An arginine projects from a strand near the C-terminus of the target, a ribbon-helix-helix CopG domain-containing protein from Actinomycetes. It offers a binder both a positive charge and a long hydrocarbon stem to pack against. The binder here is a nanobody, numbered sequentially along its chain. All structures and binding effects are predictions, and no design has been made or tested.

Target sequence: MPDATRLSVNINQESAAALKEITERRGISNTEAIRRAIAIYKLIEEETANGNKIQIKDGKTVREIVMLA

Starting nanobody: QVQLQESGGGLEQAGDSLRLSCAASGLPASTYSAGWFRQAPGKEREFVAYISAGAEIAYYTNSVKGRFTISRDNAKNTVYLQMNSLKPEDTAVYYCARRRGSSVLPRPGQADYWGQGTQVTVSS

Modelled complex:
Amino acid sequence: MPDATRLSVNINQESAAALKEITERRGISNTEAIRRAIAIYKLIEEETANGNKIQIKDGKTVREIVMLA
Amino acid sequence: QVQLQESGGGLEQAGDSLRLSCAASGLPASTYSAGWFRQAPGKEREFVAYISAGAEIAYYTNSVKGRFTISRDNAKNTVYLQMNSLKPEDTAVYYCARRRGSSVLPRPGQADYWGQGTQVTVSS
Repeated sequence: MPDATRLSVNINQESAAALKEITERRGISNTEAIRRAIAIYKLIEEETANGNKIQIKDGKTVREIVMLA
Repeated sequence: QVQLQESGGGLEQAGDSLRLSCAASGLPASTYSAGWFRQAPGKEREFVAYISAGAEIAYYTNSVKGRFTISRDNAKNTVYLQMNSLKPEDTAVYYCARRRGSSVLPRPGQADYWGQGTQVTVSS
């Protein structure tokens, strides 16, 4: 019984560079970084589907994140 | 040599719409995120909108959300700001900025390149 799913995907240069930066800074594997990315993406998808907004508070300013099509 | 040139500014009435453009040369569009900032007289340059290099996400300062839309056309190496429902407090010089990679751009000091600015004036 497989306990893991293998993915084979192509990503663009910008995404590959971002993944490398994150993995190097955090000392984590590509697999772990991708697991974390999927977890946050699912959270954002579910919250926004429920009509909630994702915001970043930076002192007294607020920015709203929008996922683009 | 990287150059950014804003265009599309002008004098508008409150409630009107305006579209700003920022054409770039000397950089590969697909590896730079972009943003718009604005500076009103006597104020510091403030963040308005951001779009990732691949146009996967955007974020907006709260005062423009729902009214302004950032977009990009990487084939033309151009970033846009569609400004609807303009208000007098939107009056400012608008600057485009580019930052290498997928890094965030909430503050002016994080930009790698700037345009020269285009004036937007909104009368009541």

The nanobody's CDR2 and adjoining framework run alongside the target's strand. Binder E56, A58, Y60 and N62 form backbone hydrogen bonds with target L68, V66, E64 and V62, respectively. The arginine, target R63, lies against binder F47 and Y59. From CDR3, S102 reaches target E14 on a helix, and R107 forms a salt bridge with target D58. Below, residues belong to the binder unless assigned to the target, and each trial builds on the best design so far.

The first trial, S30H/A53Y/E56M, decreases predicted affinity. In CDR2, Y53 gains packing against target E14 and M56 keeps the backbone bond to target L68, while CDR1 position 30 loses its faint touch on target E14. These contacts do not explain the decline.

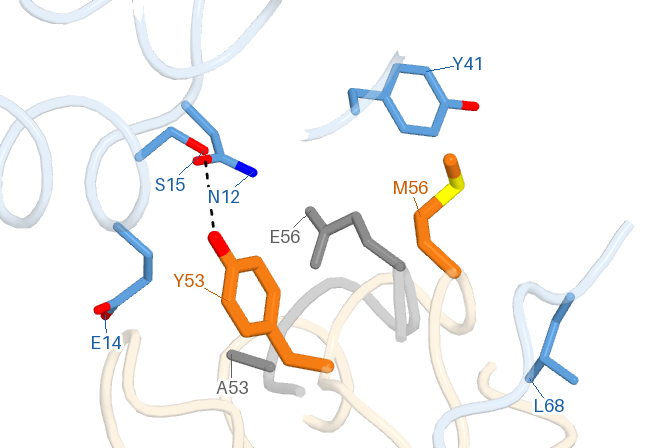
E56M and A53Y near target E14 and L68, with old side chains gray, new ones orange and target residues blue. These views use one predicted model apiece and draw its polar contacts as dashes; only those that persist from model to model count as bonds in the text.

With Y59K, predicted affinity also decreases. The tyrosine rests on target R63 and I65, whereas the lysine variant has no reliable binding pose. A positive charge beside the target's arginine is probably repelled.

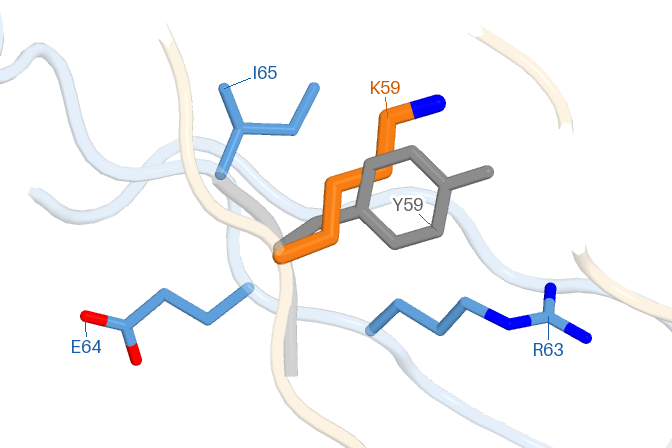
Y59K beside target R63, E64 and I65.

A58H/G101N/S102N brings a large decrease in predicted affinity. The complex cannot be modelled with confidence. A58 normally bonds to target V66 and packs against target L68, and the two CDR3 residues lie by target E14. Larger side chains could disturb either area.

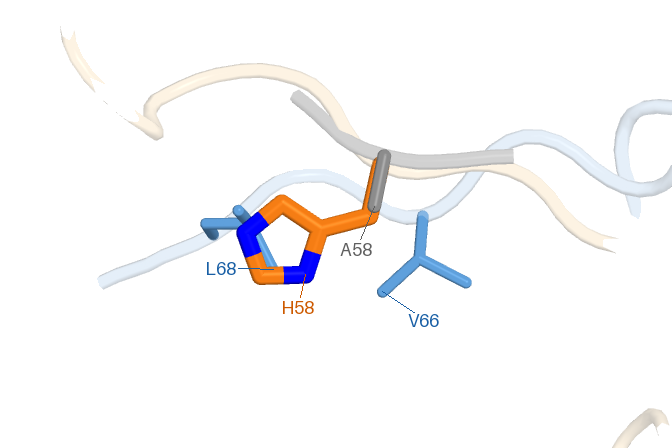
A58H laid onto the earlier design's pose, with target V66 and L68.

For I57N/S102H/R107N, predicted affinity falls sharply, again without a dependable pose. The mutations replace the isoleucine on target M67, the serine at target E14 and the arginine paired with target D58. Their separate costs are unknown.

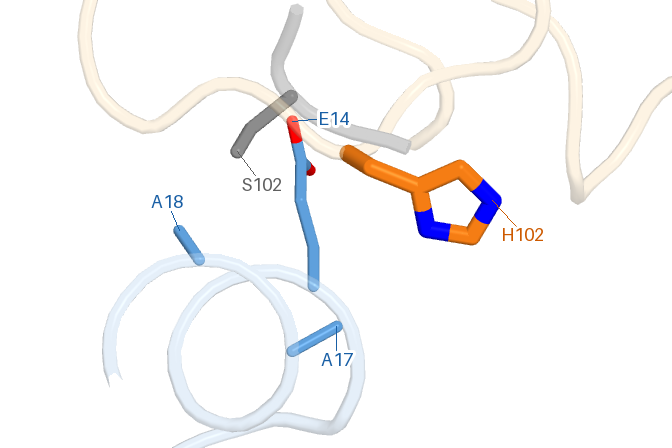
S102H near target E14, A17 and A18.

I57K alone decreases predicted affinity greatly. Isoleucine gives target M67 a hydrophobic partner, and its branched side chain suits a strand. Lysine is flexible and charged, which may be why no convincing pose remains.

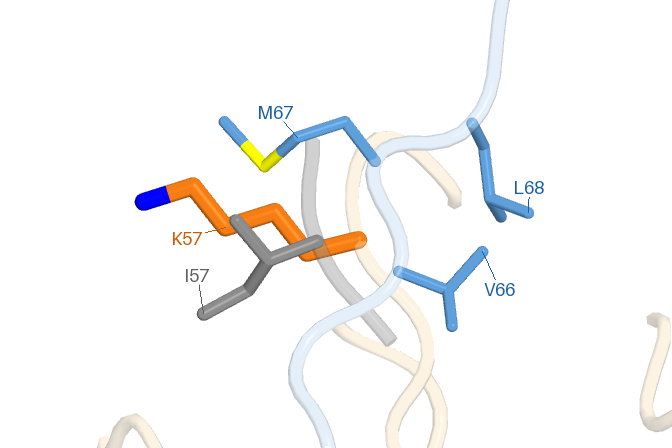
I57K alongside target V66, M67 and L68.

Under A58Y/Y59E/S102D, predicted affinity decreases. E59 forms a salt bridge with target R63 and keeps contact with target I65, while Y58 adds packing on target V66. However, I51 loses target L68, perhaps because the tyrosine crowds it, and D102 has no stable contact with target E14. The combined result cannot tell us what the salt bridge is worth.

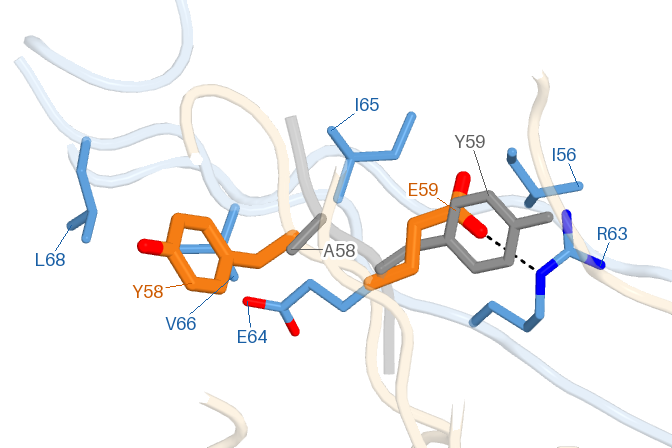
A58Y and Y59E facing target I56 and the strand residues from R63 to L68.

Y59L increases predicted affinity. Leucine gives up the packing on target R63 but retains target I65. A smaller aliphatic side chain may fit here more comfortably than the ring, though the contacts alone show no gain. The mutation is carried forward.

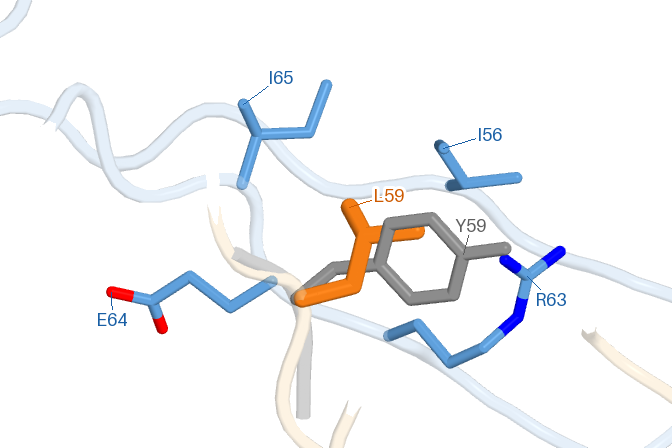
Y59L among target I56, R63, E64 and I65.

P106G leaves predicted affinity essentially unchanged. Proline and glycine at this CDR3 position both merely graze target R63. Elsewhere, L59 picks up target I56, and A53 loses a contact with target E14 present in the Y59L design. Proline stays for now.

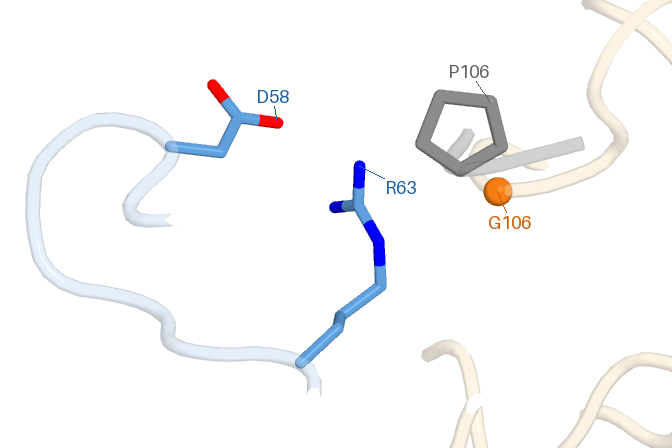
P106G near target D58 and R63.

Predicted affinity decreases with E56F. The glutamate sits near the like charge of target E14, and phenylalanine removes that pairing while preserving the backbone bond to target L68. Removing the charge is therefore not enough. The ring gains no packing, and may be poorly suited to these polar surroundings.

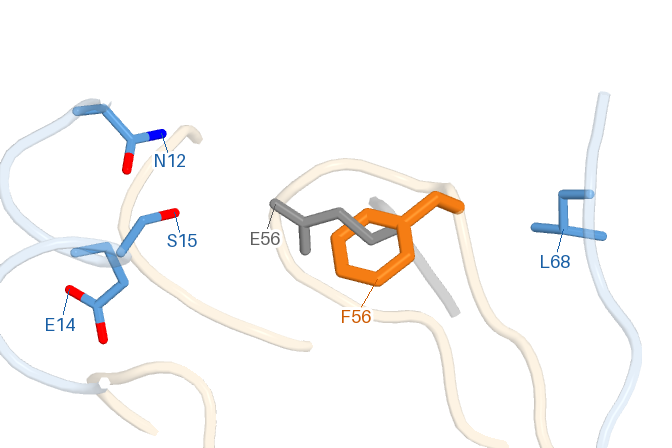
E56F with target N12, E14, S15 and L68.

The combination E56Q/S102E/P106G increases predicted affinity. Q56 keeps the backbone bond and sheds the negative charge while staying polar and similar in size. T31 in CDR1 replaces A53 against target E14, and L59 reaches target I56. Charge relief is a plausible but incomplete explanation, because E102 now packs on that same target glutamate. P106G made little difference alone, and the other two mutations are not separated. All three are kept.

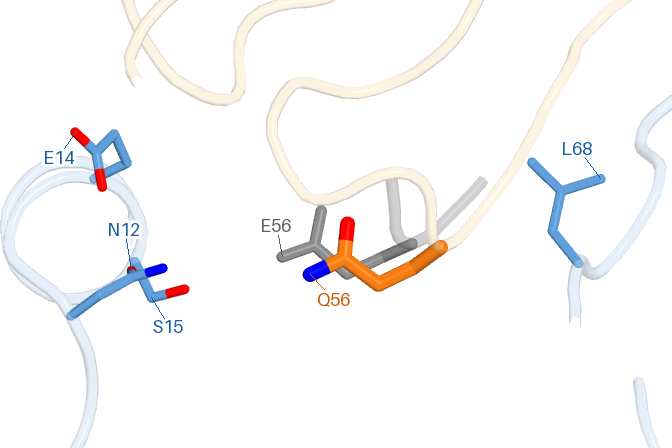
E56Q with target N12, E14, S15 and L68.

S30Y/A55W/I57T causes a steep decrease in predicted affinity. No trustworthy pose emerges. Large rings replace small residues that only brush target E14 and L68, and threonine offers target M67 less hydrophobic surface than isoleucine. The result agrees with I57K, although the rings could also be responsible.

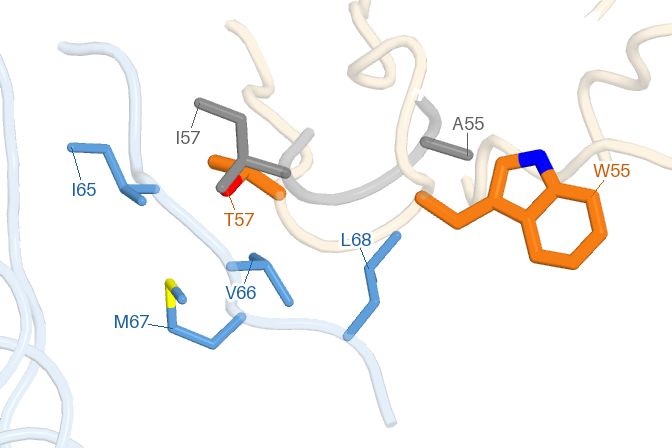
I57T and A55W beside target I65 through L68.

With Y32H/A55K/L59E, predicted affinity increases. E59 trades leucine's packing on target I56 for a salt bridge with target R63, while still lying against target I65. R107 also gains packing on target D58. H32 makes no lasting contact, and K55, like the alanine, only skims target L68. The salt bridge is the likeliest contributor, though it is not tested alone. This becomes the best design so far.

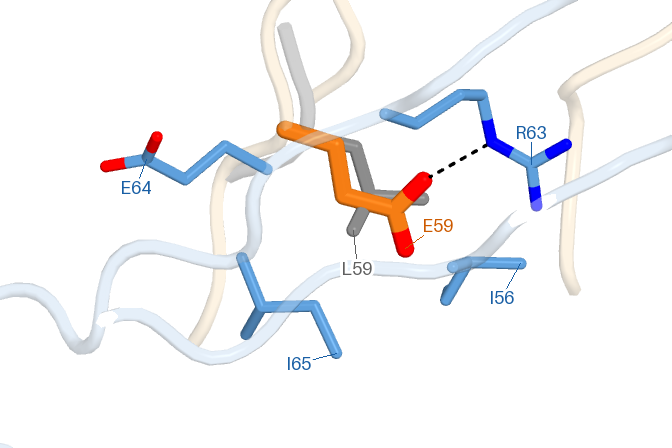
L59E among target I56, R63, E64 and I65.

E59Y/E102S/Q110E decreases predicted affinity. Restoring tyrosine exchanges the salt bridge to target R63 for packing. S102 and the G54 backbone form hydrogen bonds to target E14, but T31 loses that residue and R107 no longer packs on target D58. CDR3 position 110 has no regular contact either way. The outcome fits a preference for glutamate at 59 without proving it.

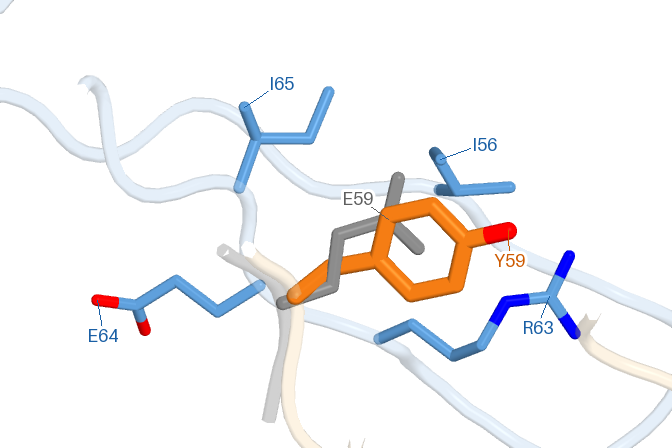
E59Y among target I56, R63, E64 and I65.

The single mutation G106Q produces a large decrease in predicted affinity. Glycine scarcely meets target D58 and R63, yet glutamine leaves the pose uncertain. Since proline is also tolerated, the position may lack room for a longer side chain, or may need a loop shape that glycine and proline both allow.

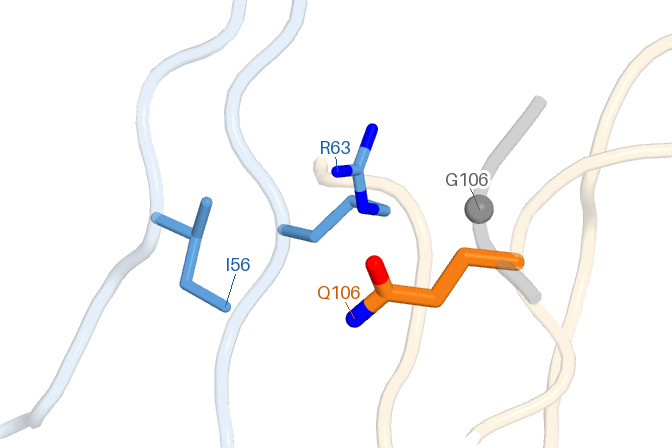
G106Q near target I56 and R63.

After T31K/A58R/E59N, predicted affinity decreases markedly. K31 adds a hydrogen bond to target Q13 and still packs on target E14. Neutral N59 retains target I65 but loses the salt bridge to target R63. R58 preserves alanine's contacts, yet I51 loses target L68, as it does in the variant with Y58. Both the missing charge pair and crowding at 58 may contribute.

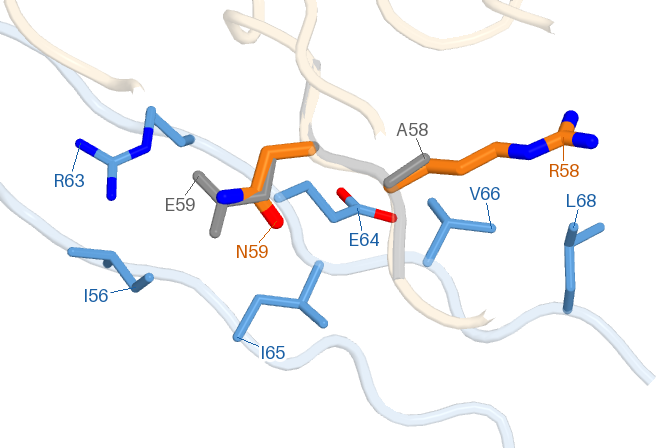
E59N and A58R facing target I56 and the strand residues from R63 to L68.

K55L/A58M/G106D decreases predicted affinity by a wide margin. The variant has no well-defined pose. Besides changing a marginal contact with target L68, it enlarges both A58 and G106. The G106Q result makes the aspartate a suspect, but the methionine cannot be excluded.

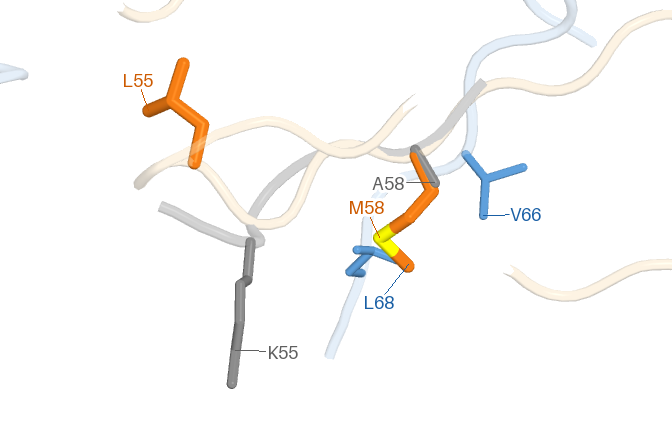
K55L and A58M laid onto the earlier design's pose, with target V66 and L68.

The best design overall comes from the Y32H/A55K/L59E trial. Relative to the start it carries Y32H/A55K/E56Q/Y59E/S102E/P106G, with much higher predicted affinity and a confidently modelled interface.

Final nanobody: QVQLQESGGGLEQAGDSLRLSCAASGLPASTHSAGWFRQAPGKEREFVAYISAGKQIAEYTNSVKGRFTISRDNAKNTVYLQMNSLKPEDTAVYYCARRRGESVLGRPGQADYWGQGTQVTVSS

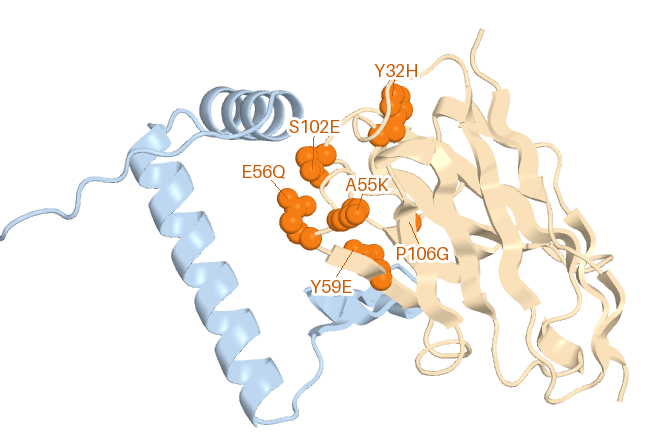
The whole final complex, with the target pale blue, the binder pale orange and side chains that differ from the start as orange spheres.

For this target, the predictions favor a binder that pairs with the C-terminal strand, through backbone bonds from positions 56, 58 and 60 to target L68, V66 and E64. Hydrophobic side chains support that pairing, with I57 on target M67, I51 on target L68 and F47 on the stem of target R63. Complementary charges flank it: E59 meets target R63, K65 meets target E64, and R107 meets target D58. T31 and E102 pack on target E14, although the side-chain preferences there are less clear.

At 59, the predictions favor glutamate, prefer leucine to tyrosine, and disfavor lysine. At 56, polar, neutral glutamine appears more suitable than a hydrophobic residue. They favor keeping isoleucine at 57 and glycine or proline at 106, where lysine and glutamine, respectively, are very costly. Bulk at 58 also seems best avoided, since every variant replacing that alanine has lower predicted affinity, though always in company with other mutations.